Biochemist: The target is a FeS cluster biogenesis domain-containing protein from Paenibacillus. Its sequence is: MKLSVDKHAAELYIREMGLAAGDALRIFVRLGGCGSVQPGLSLGIMKEVPRDPGIEQVVEGVRFYMEKDNLWYLDNRDLYVRYDGSEDDVYFDVQ

The starting binder is a nanobody: QVQLQESGGGLVQAGGSLRLSCAASGNISNIEAMGWYRQAPGKERELVAGISIGGDTNYADSVKGRFTISRDNAKNTVYLQMNSLKPEDTAVYYCAVEKKLRGLPTLFIRYWGQGTQVTVSS

The two are predicted to dock like this:
Amino acid sequence: MKLSVDKHAAELYIREMGLAAGDALRIFVRLGGCGSVQPGLSLGIMKEVPRDPGIEQVVEGVRFYMEKDNLWYLDNRDLYVRYDGSEDDVYFDVQ
Amino acid sequence: QVQLQESGGGLVQAGGSLRLSCAASGNISNIEAMGWYRQAPGKERELVAGISIGGDTNYADSVKGRFTISRDNAKNTVYLQMNSLKPEDTAVYYCAVEKKLRGLPTLFIRYWGQGTQVTVSS
């Protein structure tokens, strides 16, 4: 089970939010999310200091991570943060 | 900014019930979900219940069947009905709101209430 963040997706957040090395972005299960990987996929991103991270990747000194208490959502699969360059869009893919 | 006003906490005997309320005001556009966390002495803050704008709910296993989350979309208010309370439910309960930020995909910010004490005596 790993986290893989597309570099263009990461750079979009870093640039637009003015993030620096040492900052962290949490990938989290939104309130009211359900257990299905596909229907009701309710992952989001927020700026938050890590508490007990389970999986992570660092891009340009910025920590992208998911907390251990949210890892159940992945059902032991890998999480990909993907970039769609046509609209500067970011989406989540669990495989 | 979002302001959260919590109410309904207090002291109750085991087996009793309480209803928590949390009203969101201020810049309430793009609220996607609301919910409750709690933190007991010596423990980490934990999710208790969440509800999405579409009405989907989730609960911690320790409260399933005893607690019910609901909301009033017109008032941007979330409620937690807590039945069959136990001493281990004693904690500070925090309202939380998740708001989607415009301009970046899938970006959210979470707002927290000040917390309300729930004390369950035996």
């Amino acid at each position: 089970m790993k986290l893989s963040v597309d570099k263009h997706a990461a750079e979009l957040y870093i640039r637009e939010m003015g993030l620096a090395a040492g900052d962290a972005l949490r990938i989290f299960v939104r309130l009211g999310g359900c257990g299905s990987v596909q229907p009701g996929l309710s992952l989001g991103i927020m700026k938050e200091v890590p508490r007990d991270p389970g999986i992570e990747q660092v891009v340009e000194g910025v920590r992208f991570y998911m907390e251990k208490d949210n890892l159940w959502y992945l059902d032991n699969r890998d999480l990909y943060v993907r970039y769609d360059g046509s609209e500067d869009d970011v989406y989540f893919d669990v495989q | 900014q979002v302001q959260l006003q919590e109410s309904g906490g207090g002291l109750v005997q085991a087996g009793g019930s309480l209803r928590l309320s949390c009203a969101a005001s201020g810049n309430i556009s793009n609220i996607e979900a609301m919910g409750w966390y709690r933190q007991a002495p010596g423990k980490e803050r934990e999710l208790v219940a969440g509800i999405s704008i579409g009405g989907d709910t989730n609960y911690a296993d320790s409260v399933k069947g005893r607690f019910t989350i609901s909301r009033d979309n017109a008032k941007n208010t979330v409620y937690l009905q807590m039945n069959s309370l136990k001493p281990e439910d004693t904690a500070v309960y925090y309202c939380a709101v998740e708001k989607k930020l415009r301009g970046l995909p899938t970006l959210f910010i979470r707002y927290w209430g000040q917390g309300t004490q729930v004390t369950v005596s035996s």

Where is the site?

Structural biologist: It spans target strands bearing Phe28, Arg30, Leu31, Ile45 and Asp89 to Phe92, nearby loops, and a helix bearing Leu12, Tyr13, Glu16 and Met17. Numbering runs sequentially along each chain, without an antibody scheme. All structures here are predicted, and every verdict on binding is computed from them rather than measured.

Biochemist: What do Glu98→Asp and Arg102→Glu do in the nanobody's CDR3?

Structural biologist: Together they are expected to enhance affinity, so this design becomes the template, the best so far, on which further mutations are made. The shorter Asp98 keeps the contact with target Arg30 and the hydrogen bond to the Leu31 backbone, but gives up packing against Phe28 and Leu31. Position 102 has no stable contact before or after. Elsewhere, binder Leu47 takes over from Tyr37 against target Leu31, and binder Asn58 bonds to the target's Pro39 backbone. Neither mutation can be credited alone.

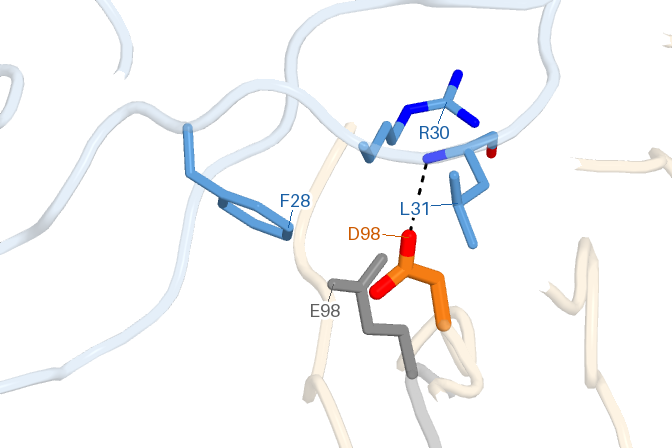
Glu98→Asp, with the old side chain gray, the new one orange, and target Phe28, Arg30 and Leu31 blue. Throughout, dashed lines are the polar contacts of just the one model drawn; the discussion ignores those that don't recur across predictions.

Biochemist: How about Asn58→Gln in CDR2 with Phe108→Trp in CDR3?

Structural biologist: Predicted affinity falls sharply. In the template, Asn58 hydrogen-bonds to the target's Pro39 backbone, while Phe108 lies against target Phe28 and Arg30 and pairs backbone to backbone with Ile45. Both replacements are larger and may not fit, but the modelled placement is too uncertain to reveal new contacts.

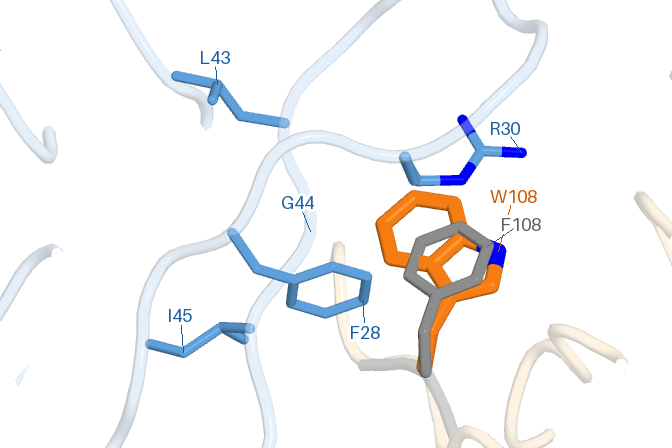
Phe108→Trp beside target Phe28, Arg30, Gly44 and Ile45.

Biochemist: And Pro105→Ser, in CDR3?

Structural biologist: It outperforms in silico and becomes the template. Proline rests against target Leu12, Asp89 and Val90, with a backbone hydrogen bond to Tyr13. Serine instead bonds to target Asp89 through both backbone and side chain, and binder Leu104 now reaches Asp89 too. Serine has a backbone NH and a hydroxyl, donors that proline lacks, which probably suit this acidic partner.

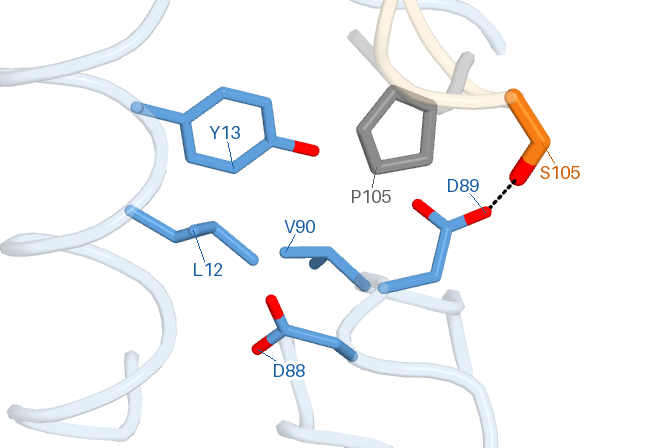
Pro105→Ser with target Leu12, Tyr13, Asp89 and Val90.

Biochemist: What happens with Ser105→Asn?

Structural biologist: That is expected to reduce affinity, so serine stays. The hydrogen bonds to target Asp89 disappear, and asparagine only grazes Asp89 and Val90. Polarity alone seems insufficient; the donor probably needs serine's short reach.

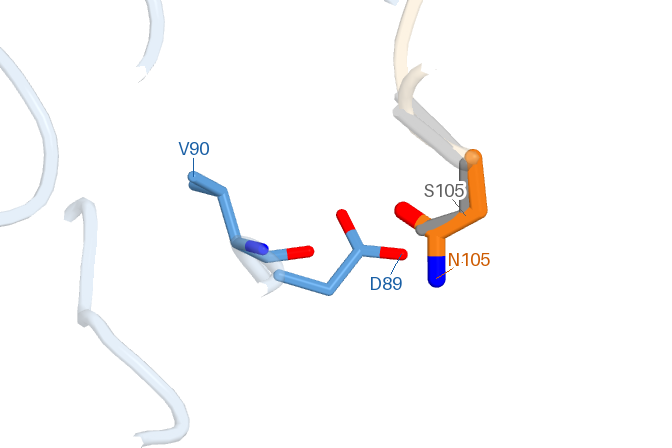
Ser105→Asn near target Asp89 and Val90.

Biochemist: What about Thr106→His with Ile109→Thr, both in CDR3?

Structural biologist: The design underperforms badly in silico. Thr106 hydrogen-bonds to target Tyr13, pairs with the Ile45 backbone and sits against Phe92. Histidine keeps the Ile45 and Phe92 contacts but trades Tyr13 for a bond to the Val90 backbone. Position 109 loses its faint contact with target Met46. Losing the Tyr13 bond is a plausible cause, though this design cannot separate the mutations.

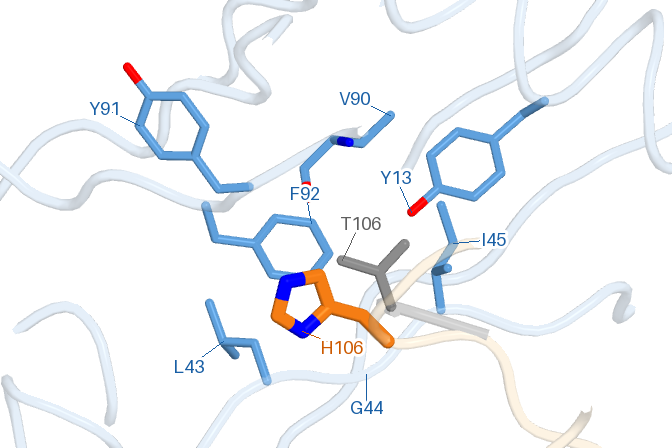
Thr106→His among target Tyr13, Ile45, Val90 and Phe92.

Biochemist: And Gly35→Ala in CDR1 with Thr106→Leu?

Structural biologist: Predicted affinity falls steeply. Leucine holds the backbone bond to target Ile45 and lies against Tyr91 and Phe92, but its side chain cannot hydrogen-bond to Tyr13. Ala35 loses glycine's marginal contact with target Leu31. The nanobody also shifts, taking its Leu47 off target Leu31 and Leu41. Either mutation could contribute.

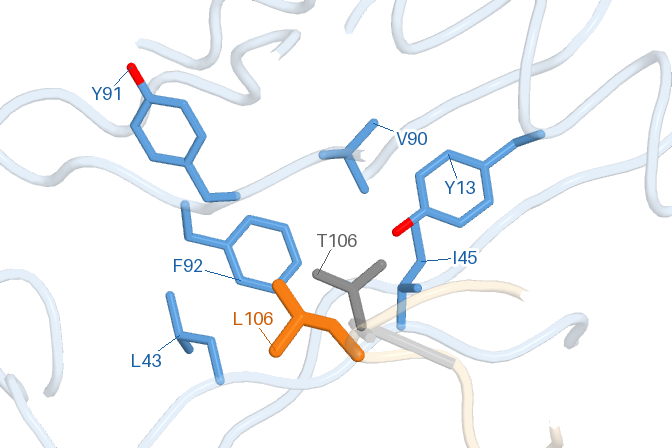
Thr106→Leu with target Tyr13, Ile45, Tyr91 and Phe92.

Biochemist: What does Phe108→Val do?

Structural biologist: It is expected to reduce affinity. Valine still meets target Phe28 and Arg30, keeps the Ile45 backbone bond and adds Gly44, so the partners alone don't explain the loss. Perhaps a small branched side chain covers this patch less fully than a flat ring.

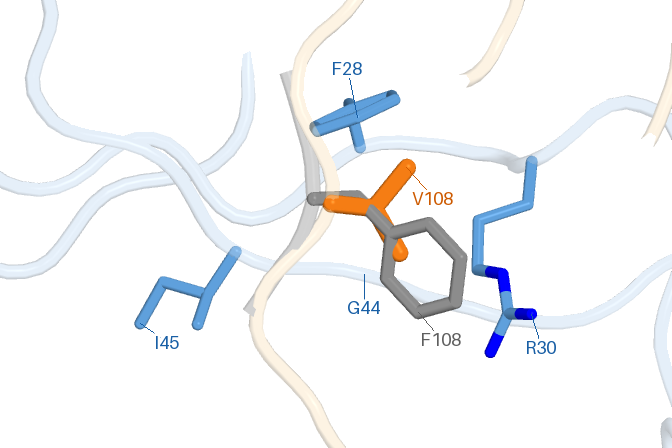
Phe108→Val beside target Phe28, Arg30, Gly44 and Ile45.

Biochemist: Suppose Phe108→Val comes with Ile109→Phe?

Structural biologist: That pair underperforms the template by a wide margin in silico. Val108 retains the contacts with target Phe28, Arg30 and Ile45, and Phe109 settles against target Met46, which isoleucine only skims. Since valine alone costs less, the ring at 109 appears to add harm in this setting, for reasons the contacts don't show.

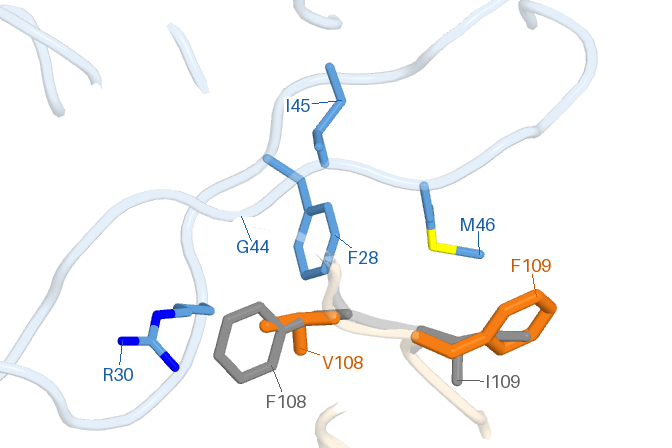
Phe108→Val and Ile109→Phe with target Phe28, Arg30, Ile45 and Met46.

Biochemist: How does Thr106→Ile fare?

Structural biologist: It is expected to reduce affinity greatly. No reliable bound arrangement emerges, so the new contacts are unknown. Isoleucine keeps threonine's branching but adds bulk and lacks the hydroxyl. This single mutation supports the inference that the position needs a small side chain able to bond to target Tyr13.

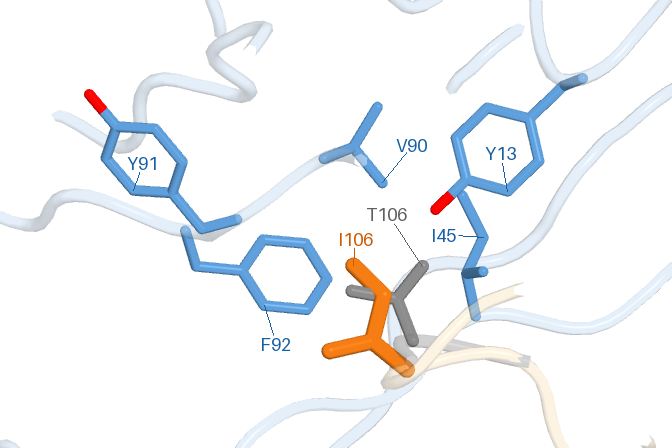
Thr106→Ile near target Tyr13, Ile45 and Phe92.

Biochemist: What about Ser29→Arg in CDR1 and Asp56→Ile in CDR2?

Structural biologist: Predicted affinity rises, and both enter the template. Position 29 has no lasting target contact either way, while Ile56 brushes target Gly40, where aspartate has no stable partner. Such sparse contacts don't explain the gain. Both mutations make the binder's net charge more positive, but whether that matters, or which one helps, is unresolved.

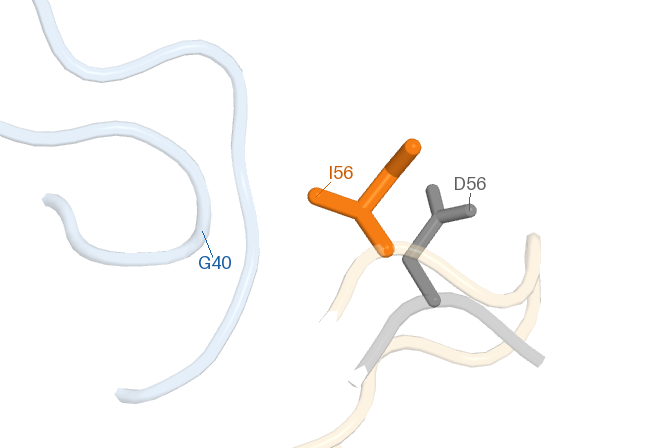
Asp56→Ile beside target Gly40.

Biochemist: And Ile56→Val with Phe108→Ile?

Structural biologist: This design underperforms in silico. Val56 skims target Gly40 just as isoleucine does. Ile108 keeps the contacts with target Phe28, Arg30 and Ile45 and adds Gly44. The resemblance to Phe108→Val suggests that the missing ring matters, although position 56 may share the blame.

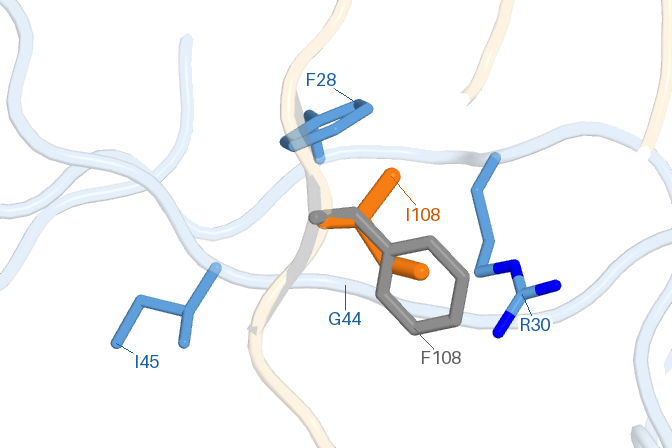
Phe108→Ile with target Phe28, Arg30, Gly44 and Ile45.

Biochemist: What comes of Gly54→Asp in CDR2 with Ile109→Thr?

Structural biologist: Predicted affinity is about level, and the template stands. Neither residue at 54 engages the target consistently, and Thr109 remains at the fringe of target Met46, like isoleucine.

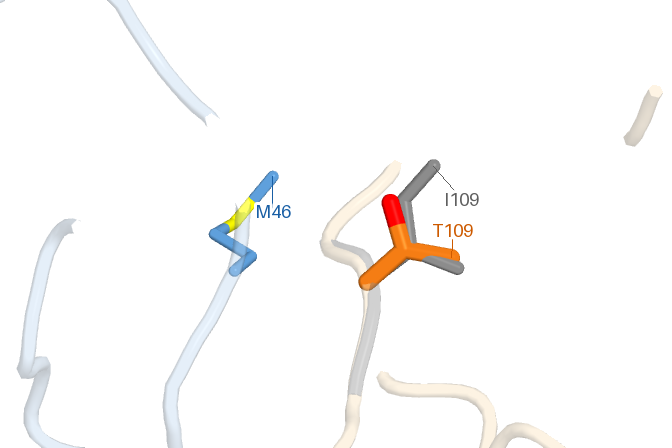
Ile109→Thr beside target Met46.

Biochemist: And Asn30→Gly, in the binder's CDR1?

Structural biologist: It roughly matches the template in silico and is not kept. Neither asparagine nor glycine has a stable target partner here, so there is probably little to lose.

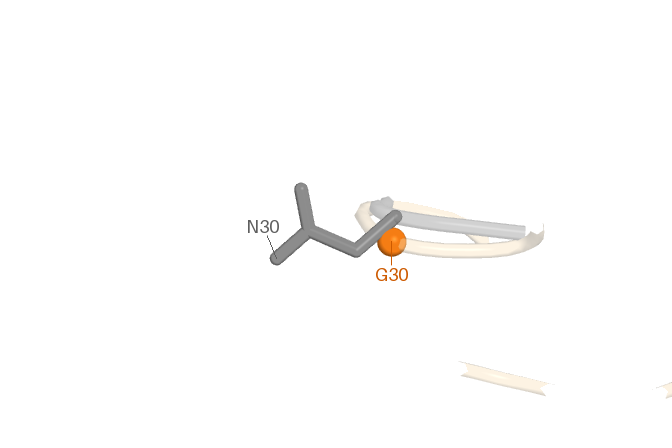
Asn30→Gly, with no target residue close enough to draw.

Biochemist: What does Ile109→Thr do by itself?

Structural biologist: Expected affinity is essentially unchanged, so isoleucine stays. Either side chain makes only glancing contact with target Met46. This points to histidine as the likely main cause of the large loss when Thr106→His accompanies this mutation.

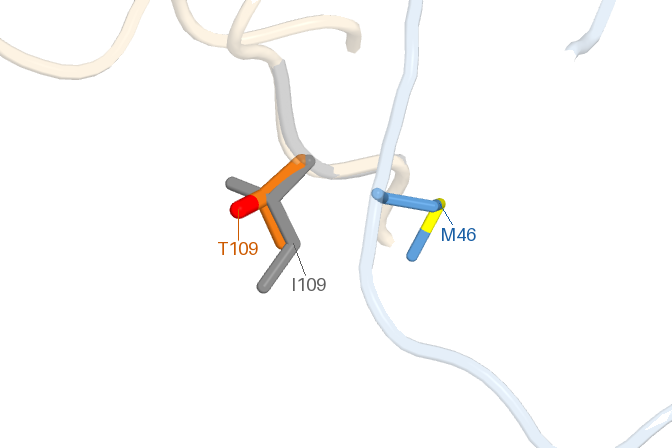
Ile109→Thr and target Met46.

Biochemist: What about Ser105→Pro, restoring the starting residue?

Structural biologist: Predicted affinity falls a long way. Proline touches target Asp89 but forms none of serine's hydrogen bonds, and binder Leu104 loses its contact with Asp89. That fits the idea that donating hydrogen bonds here helps seat the loop.

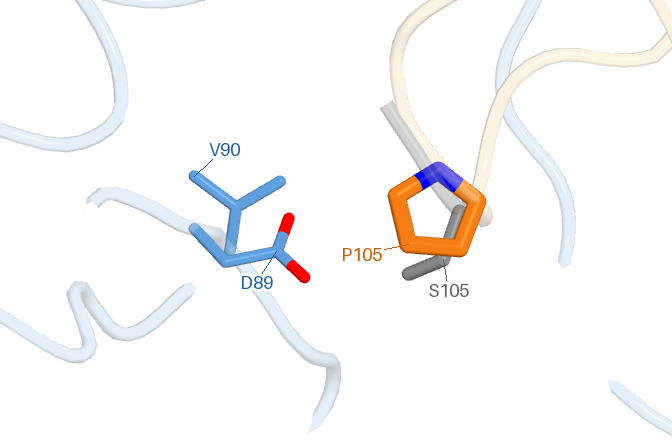
Ser105→Pro near target Asp89 and Val90.

Biochemist: And next door in CDR3, Leu104→Tyr?

Structural biologist: It underperforms heavily in silico. Leucine nestles among target Leu12, Tyr13, Glu16 and Asp89. Tyrosine keeps Leu12 and Glu16, adding a hydrogen bond to the latter, but loses Tyr13 and Asp89. Binder Leu47 also leaves target Leu31 and Leu41. The larger ring may disturb the fit more than its new bond can repay.

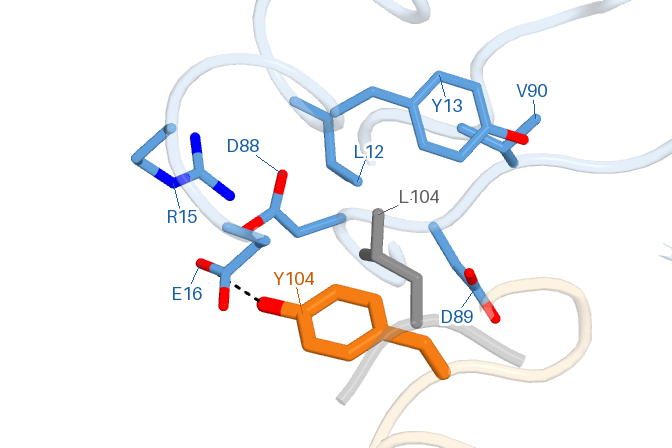
Leu104→Tyr among target Leu12, Tyr13, Glu16 and Asp89.

Biochemist: How do Asn30→Gly and Gly54→Asp behave together?

Structural biologist: Predicted affinity hardly moves, and neither is adopted. Both positions lack persistent target contacts before and after, consistent with their earlier neutral results.

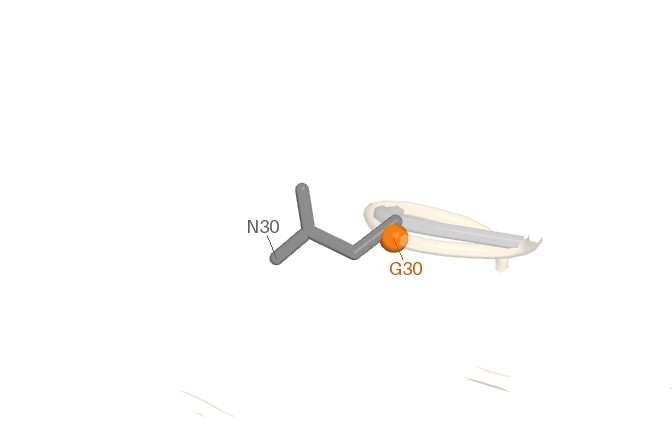
Asn30→Gly, with no target residue within drawing distance.

Biochemist: Which design is best overall?

Structural biologist: The template carrying Ser29→Arg, Asp56→Ile, Glu98→Asp, Arg102→Glu and Pro105→Ser. It far outperforms the start in silico, and its interface is predicted with confidence. Its sequence is: QVQLQESGGGLVQAGGSLRLSCAASGNIRNIEAMGWYRQAPGKERELVAGISIGGITNYADSVKGRFTISRDNAKNTVYLQMNSLKPEDTAVYYCAVDKKLEGLSTLFIRYWGQGTQVTVSS

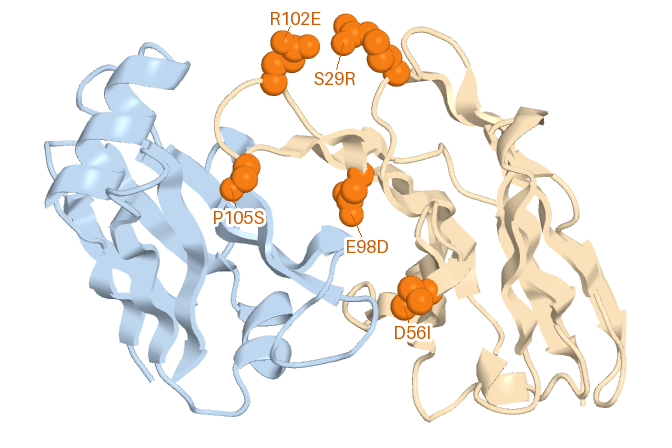
The final complex, with the target pale blue, the binder pale orange and side chains that differ from the start as orange spheres.

Biochemist: So what does this target want from a binder?

Structural biologist: The predictions favor an interface carried by CDR3 positions 104 to 108, with the backbone at 106 and 108 paired to target Ile45. They favor leucine at 104 against the target helix, serine at 105 donating hydrogen bonds to Asp89, threonine at 106 bonding to Tyr13, and phenylalanine at 108 over Phe28 and Arg30.

In support, binder Leu107 meets target Tyr13 and Met17, the acidic binder residues Glu32 and Asp98 engage target Arg30, and binder Leu47 and Asn58 lie against target Leu41, though none of these is tested alone. Binder positions 30 and 54 appear tolerant, and 109 accepts threonine.

The predictions argue against tyrosine at 104, proline or asparagine at 105, bulkier replacements for Thr106, and branched aliphatic residues at 108. Gln58, Trp108 and Phe109 are also suspect, although each appears only in a paired design.